# Shaping a minibinder for a Stenotrophomonas chagasin-domain protein

The target, a proteinase inhibitor I42 chagasin domain-containing protein from Stenotrophomonas: MVGCKGGDGQDGPGAAPAAATPPVLVLNRDDDGRPVQVLTGQRVEVRLPAHSASGYRCWLRATPSSLLDLEQEPARVAGAHAWRFRALAAGQGELLFECGQELGSSERRVFAFHMRVR

The starting binder, 66 residues long: MPILLQDPRNNLAFLVRRDGDDYLVIRFSLRGARPFRYSREELEERFFAYYPSIYEAVLRLLEANQ

Predicted structure:
Amino acid sequence: MVGCKGGDGQDGPGAAPAAATPPVLVLNRDDDGRPVQVLTGQRVEVRLPAHSASGYRCWLRATPSSLLDLEQEPARVAGAHAWRFRALAAGQGELLFECGQELGSSERRVFAFHMRVR
Amino acid sequence: MPILLQDPRNNLAFLVRRDGDDYLVIRFSLRGARPFRYSREELEERFFAYYPSIYEAVLRLLEANQ
């Protein structure tokens, strides 16, 4: 399938037969509290720290379920946990995680990702 | 003897039961029901990332089976 240059055609249906999948949007703690722009159908992966030696972990506190579907079971990756979602529908909502020590009521921190799905 | 776990904050529910050396999990969400089969270690690892009461219930299930 060739070039976009010179062809100002409509949104033809004939892009590559396997339309390019949008890249997975990776979020981490630096995205806390900021708007996150996402396309419908795009996958979003959140990575938050997990420190097994200290018992520090994060867990999924609240999902805007009309907007995001948890596509896979959460997985541990080096030094972190990863949650992967698929954006289902346009709208806005907060995806919330809570982190803290596994066995205690010590300090807890909430991370809020302000999801804007188009 | 299956257990039912509910996570209404995320519109999730889980039916978890032992099957031999593994555990069968059905996860219910707004998209429907999805079955999973996990080893003991996988079940613990996966549920570590869910709300604490859910994880604690899984830990109790695992202790009850050994």

The site spans target strands and loops, mainly from Arg57 to Leu88. It offers exposed backbone, hydrophobic side chains such as Trp59 and Leu70, and charged ones such as Glu73 and Arg76. All structures and binding effects here are computed, not measured.

## The binder's sheet and first helix

Would changing binder Leu12 to Tyr and Arg27 to Trp raise or lower binding relative to the start? Lower it sharply, the prediction says. Arg27 hydrogen-bonds to the target's Leu70 backbone and pairs with its Glu73, while Leu12 only grazes Leu70. The variant cannot be placed reliably; losing the salt bridge may contribute.

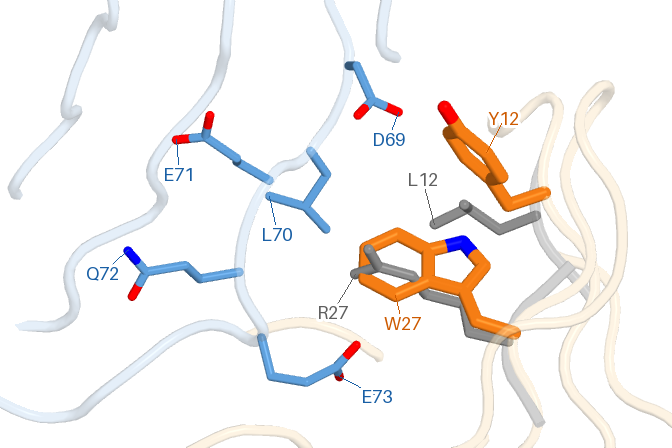
Leu12 to Tyr and Arg27 to Trp on the earlier pose near target Leu70 and Glu73, with old side chains gray, new ones orange and target residues blue. Each close-up shows one of several predicted models, with close polar atoms joined by dashes; the text counts only contacts that most of the models share.

What does changing Glu45 to Asp and Ala49 to Gly do? It enhances predicted binding, and both changes are kept. Asp45 forms a salt bridge with target Arg76, which glutamate hardly touches. Gly49 keeps a backbone bond to target Leu60 and trades packing against target Pro74 and Trp83 for a hydrogen bond to Trp83. Either change could be responsible.

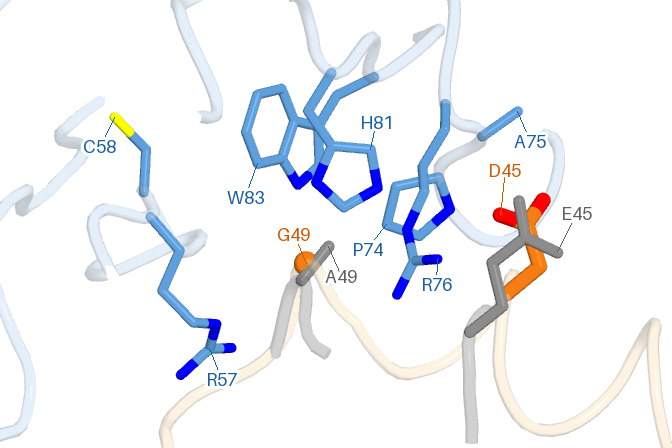
Glu45 to Asp and Ala49 to Gly near target Arg76 and Trp83.

Could Phe14 to Glu give the binder a tighter hold? No, a far looser one is predicted, with no dependable binding arrangement. Phe14, on the second strand, brushes target Glu73, so a glutamate there may be repelled.

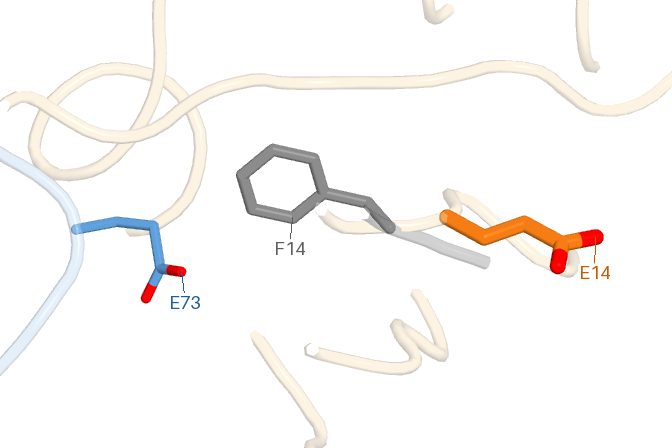
Phe14 to Glu on the earlier pose, beside target Glu73.

## The loops and the helix end

Would Arg31 to Asn, Phe36 to Tyr and Pro52 to Met raise or lower binding? Lower it greatly, the prediction says. Beforehand, Arg31 rests on target Leu88, Phe36 skims target Glu73, and Pro52 lies against target Trp59. The new complex is too uncertain to show which change matters.

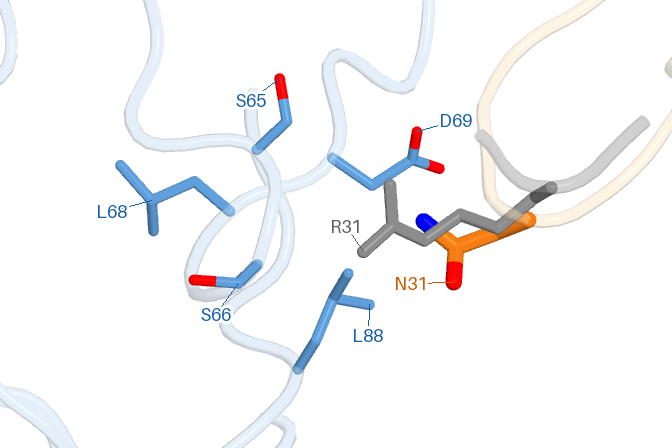
Arg31 to Asn near target Asp69 and Leu88.

How do Asn10 to Thr and Phe48 to Glu affect binding? They severely impair it in the prediction, leaving the binder's placement unclear. Loop residue Asn10 hydrogen-bonds to the backbone of target Leu60, Ala62 and Thr63, while Phe48 lies against target Arg57, Arg76 and His81. Threonine may be unable to reproduce the amide's bonds, though its effect is not isolated.

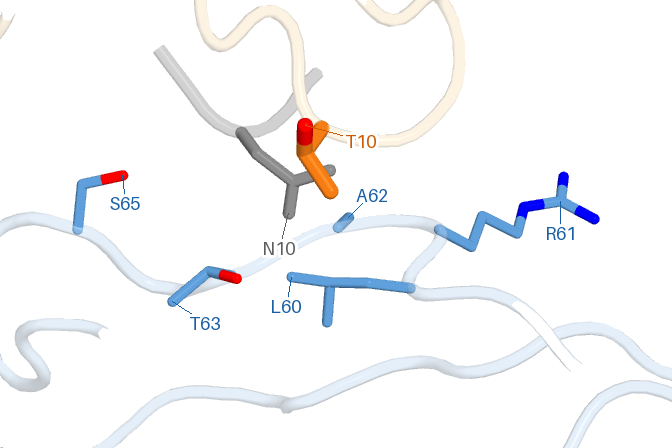
Asn10 to Thr on the earlier pose, near target Leu60, Ala62 and Thr63.

Could Phe47 to Gly tighten the hold? No, a much looser hold is expected, and no convincing complex emerges. Phe47 scarcely meets target Arg57, so contacts explain little; glycine may destabilize the binder's first helix.

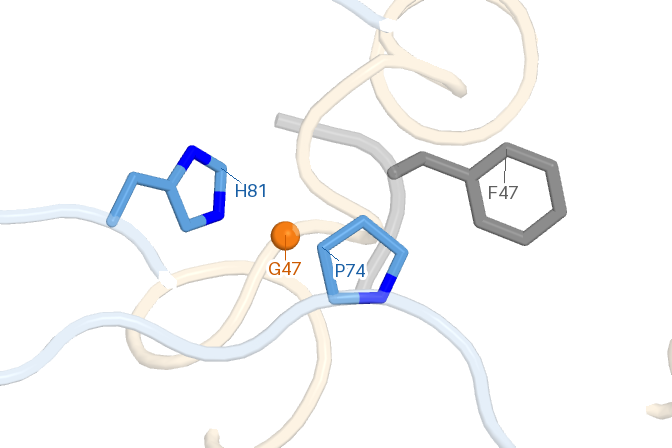
Phe47 to Gly on the earlier pose, near target Pro74 and His81.

Would Phe47 to Ile and Phe48 to Tyr be expected to raise or lower binding? Lower it, most likely. Ile47 makes no lasting target contact. Tyr48 keeps the backbone bond to target Arg57 but stops packing against it, which may contribute to the decline.

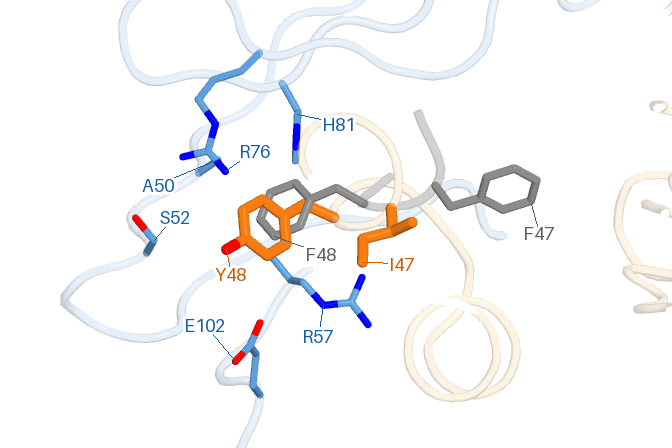
Phe47 to Ile and Phe48 to Tyr near target Arg57, Arg76 and His81.

What does Asn11 to Asp do? It enhances predicted binding and is carried forward. Both side chains touch and hydrogen-bond to target Ser65 from the second strand, so the contacts do not explain the gain.

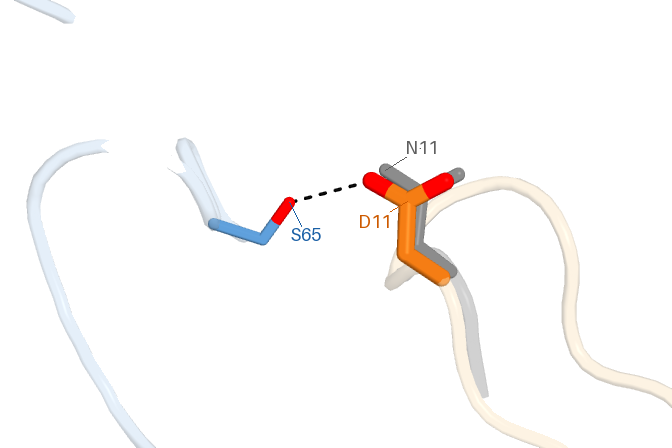
Asn11 to Asp beside target Ser65.

Could Tyr51 to Ala give a tighter hold? Yes, a tighter hold is predicted, and Ala51 joins the best design so far. In this loop, tyrosine only grazes target Trp59 and Leu60, whereas alanine settles against Trp59. Binder Phe36 and Arg46 also gain contact with target Gln72, although binder Glu44 loses a salt bridge to target Arg76. The smaller residue may let the surfaces seat better.

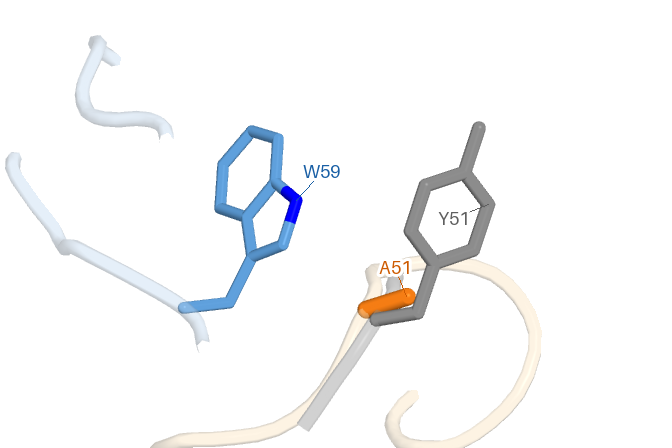
Tyr51 to Ala beside target Trp59.

## Around target Glu73 and Leu60

Would Arg27 to Ser, Arg31 to His and Gly49 to Val raise or lower binding? A steep drop is predicted, with no trustworthy placement. Serine cannot keep Arg27's salt bridge to target Glu73, and histidine may disturb Arg31's contacts with target Ser65 and Leu88. Branched valine may also crowd Gly49's backbone bonds to target Leu60 and Trp83.

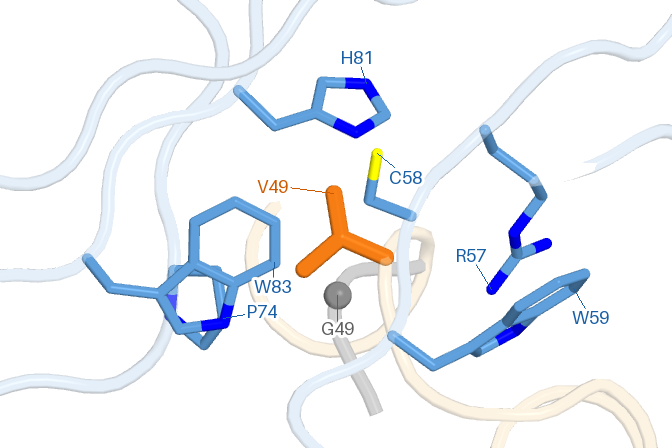
Gly49 to Val near target Trp59, Pro74 and Trp83.

What do Arg27 to Leu, Arg46 to Lys and Pro52 to Met do? They greatly impair predicted binding. Leu27 loses the bonds to target Leu70 and Glu73, and Lys46 swaps a bond to Glu73's backbone for a salt bridge. Met52 lies against target Arg57 instead of Trp59. No single change can be blamed.

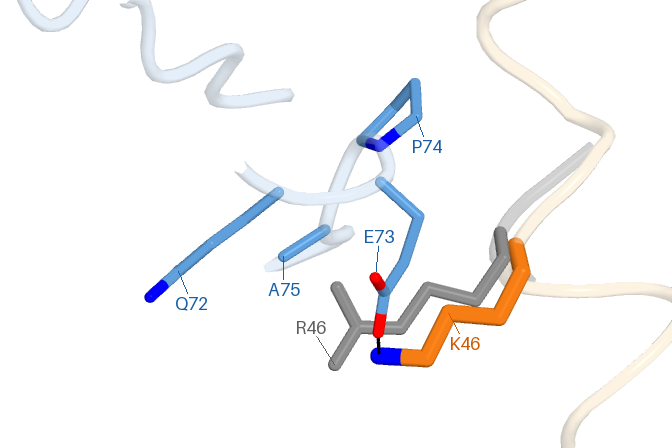
Arg46 to Lys near target Gln72 and Glu73.

Could Asn10 to Asp tighten the hold? No, the computed hold is far looser. The hydrogen bonds to target Leu60, Ala62 and Thr63 disappear, leaving Asp10 against target Arg61. Aspartate has nearly asparagine's shape but lacks its amide hydrogens, suggesting that this site needs a hydrogen-bond donor.

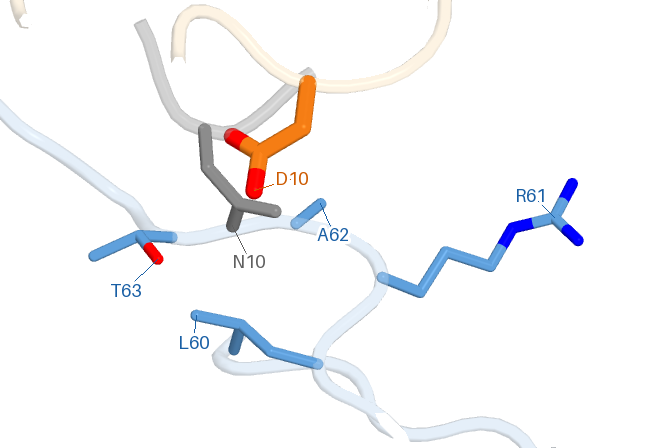
Asn10 to Asp near target Leu60 through Thr63.

Would Phe14 to Arg be expected to raise or lower binding? Lower it, most likely. Arg14 gains a salt bridge to target Glu73, but binder Asn10 loses packing against target Leu60 and its bond to target Ala62. Since both charges fare worse here, phenylalanine may help support the binder's shape.

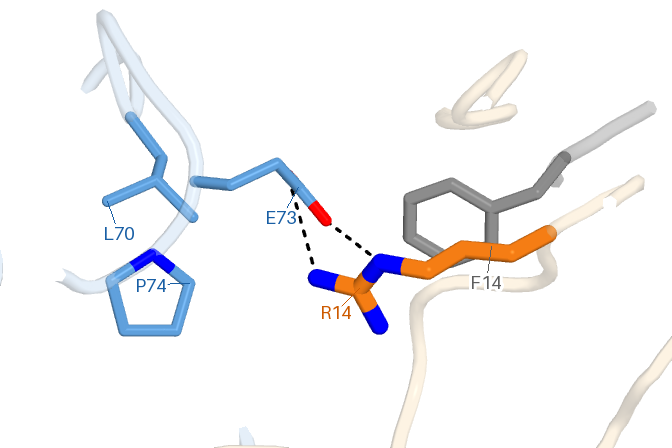
Phe14 to Arg near target Leu70 and Glu73.

How do Arg9 to Lys and Phe48 to Ile affect binding? They leave predicted binding about unchanged and are not kept. Lys9 adds a backbone bond to target Thr63 but still sits near the like charge of target Arg61. Ile48 retains contact with target Arg57 and His81 but loses Arg76. The effects may cancel, or both may be small.

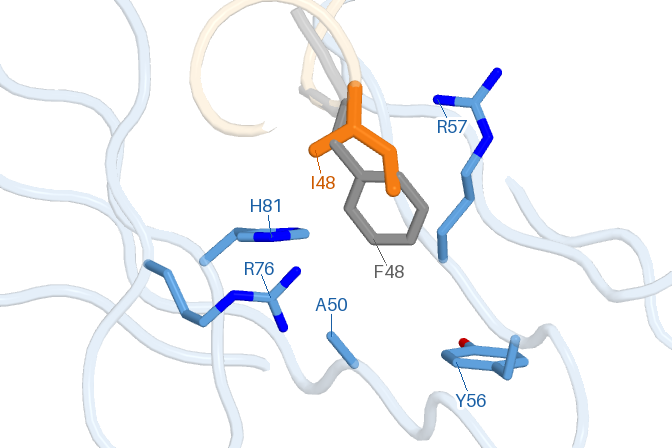
Phe48 to Ile near target Arg57, Arg76 and His81.

## Across the site, from target Arg76 to Thr63

Could Phe48 to Glu and Tyr50 to Lys give a tighter hold? No, a far looser one is predicted, with no clear docking arrangement. Phe48 lies against target Arg57, Arg76 and His81. Tyr50 covers target Leu70, Glu73 and Pro74 and hydrogen-bonds to Glu73, a broad fit that flexible lysine probably cannot match.

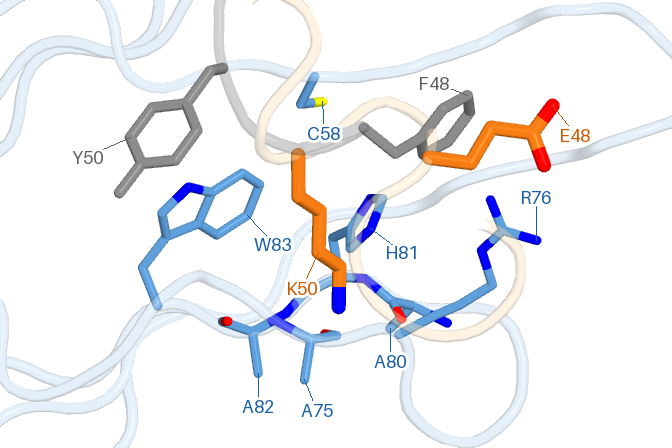
Phe48 to Glu and Tyr50 to Lys on the earlier pose, near target Arg76, His81 and Trp83.

Would Arg46 to Phe and Gly49 to Ala raise or lower binding? Lower it greatly, in a prediction that leaves the complex unresolved. Arg46 lies along target Gln72 and Glu73, polar neighbors that may suit phenylalanine poorly. Alanine at 49 bonds to target Leu60 in the starting design, so Phe46 is the likelier cause, though unproven.

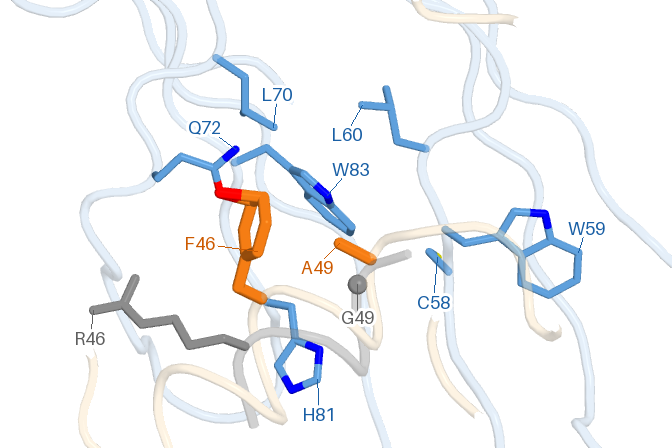
Arg46 to Phe and Gly49 to Ala near target Leu60, Gln72 and Trp83.

What does Arg27 to Trp do alone? It severely impairs predicted binding. The ring spreads over target Leu70, Glu71 and Gln72, but the bond to Leu70's backbone and the salt bridge to target Glu73 vanish. Extra packing apparently cannot replace these polar links.

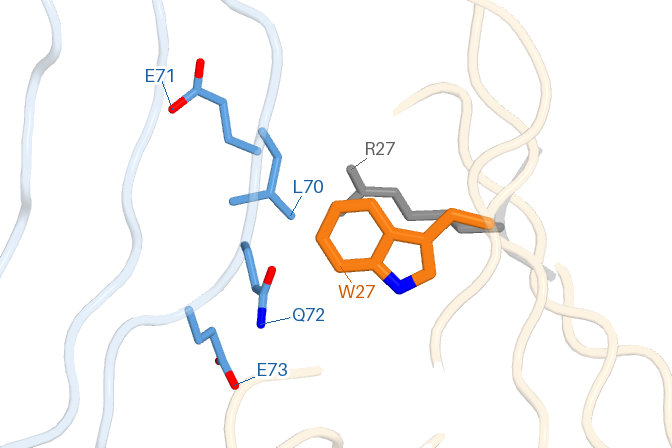
Arg27 to Trp near target Leu70 through Glu73.

Could Arg34 to Lys, Asp45 to Phe and Phe48 to Glu tighten the hold? Yes, the predicted hold is tighter, and all three are kept. Lys34 trades a salt bridge with target Asp69 for a bond to target Glu71's backbone. Phe45 still rests against target Arg76, while Glu48 takes over the salt bridge to it and hydrogen-bonds to target His81. The credit cannot be divided, but Glu48's earlier poor showings probably reflect the residues accompanying it.

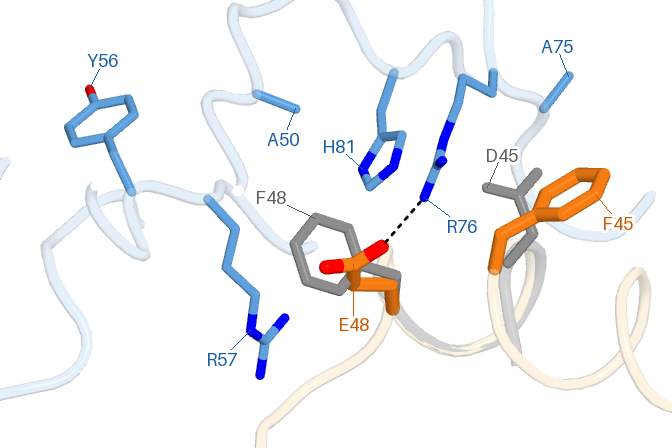
Asp45 to Phe and Phe48 to Glu near target Arg57, Arg76 and His81.

Would Asn10 to Phe raise or lower binding relative to the best design so far? Lower it sharply, the prediction says. The ring touches target Leu60 and Arg61 but makes none of asparagine's hydrogen bonds, and binder Asp11 and Leu30 lose their packing against target Ser65. Again, the amide seems to matter.

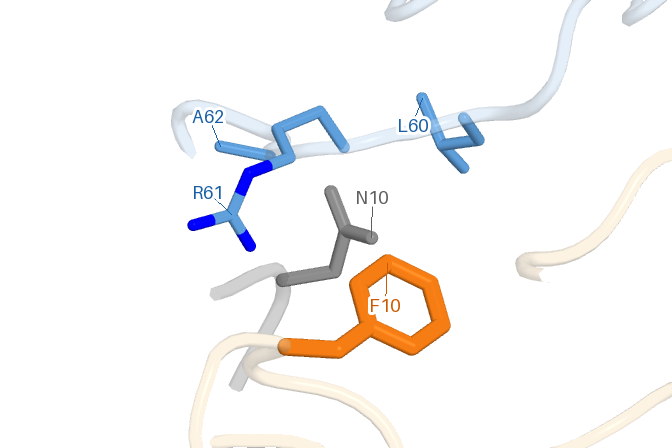
Asn10 to Phe near target Leu60, Arg61 and Ala62, with the old binder laid onto the new pose.

## The whole interface

The best design overall: MPILLQDPRNDLAFLVRRDGDDYLVIRFSLRGAKPFRYSREELEFRFEGYAPSIYEAVLRLLEANQ

It carries Asp11, Lys34, Phe45, Glu48, Gly49 and Ala51. Its interface is confidently modelled, and its predicted binding is far better than the start's.

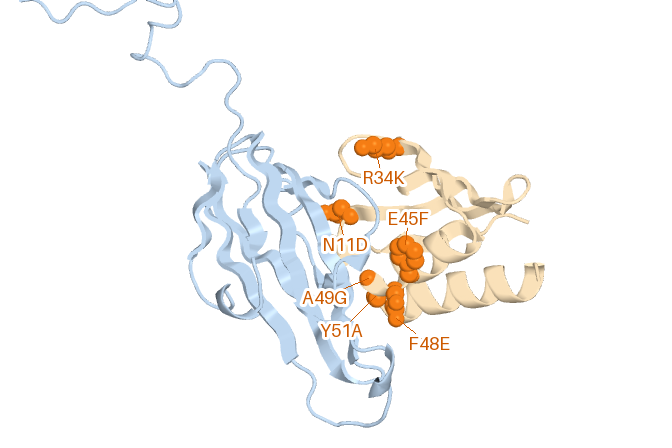
The final complex, with the target pale blue, the binder pale orange and side chains that differ from the start as orange spheres.

The predictions favor a binder that hydrogen-bonds to this target's exposed backbone. The clearest anchors are the Asn10 amide, facing target Leu60, Ala62 and Thr63, and the long, positive Arg27, linking target Leu70 and Glu73. Small residues suit binder positions 49 and 51, and aspartate suits 11. Combined changes also support an acidic side chain at 45 or 48 for target Arg76, with Arg46 and Tyr50 against target Glu73.

The predictions disfavor replacing either anchor with an aromatic ring, making position 10 acidic, or putting a charge at 14 or glycine at 47. Even a residue that hardly touches the target can be worth keeping.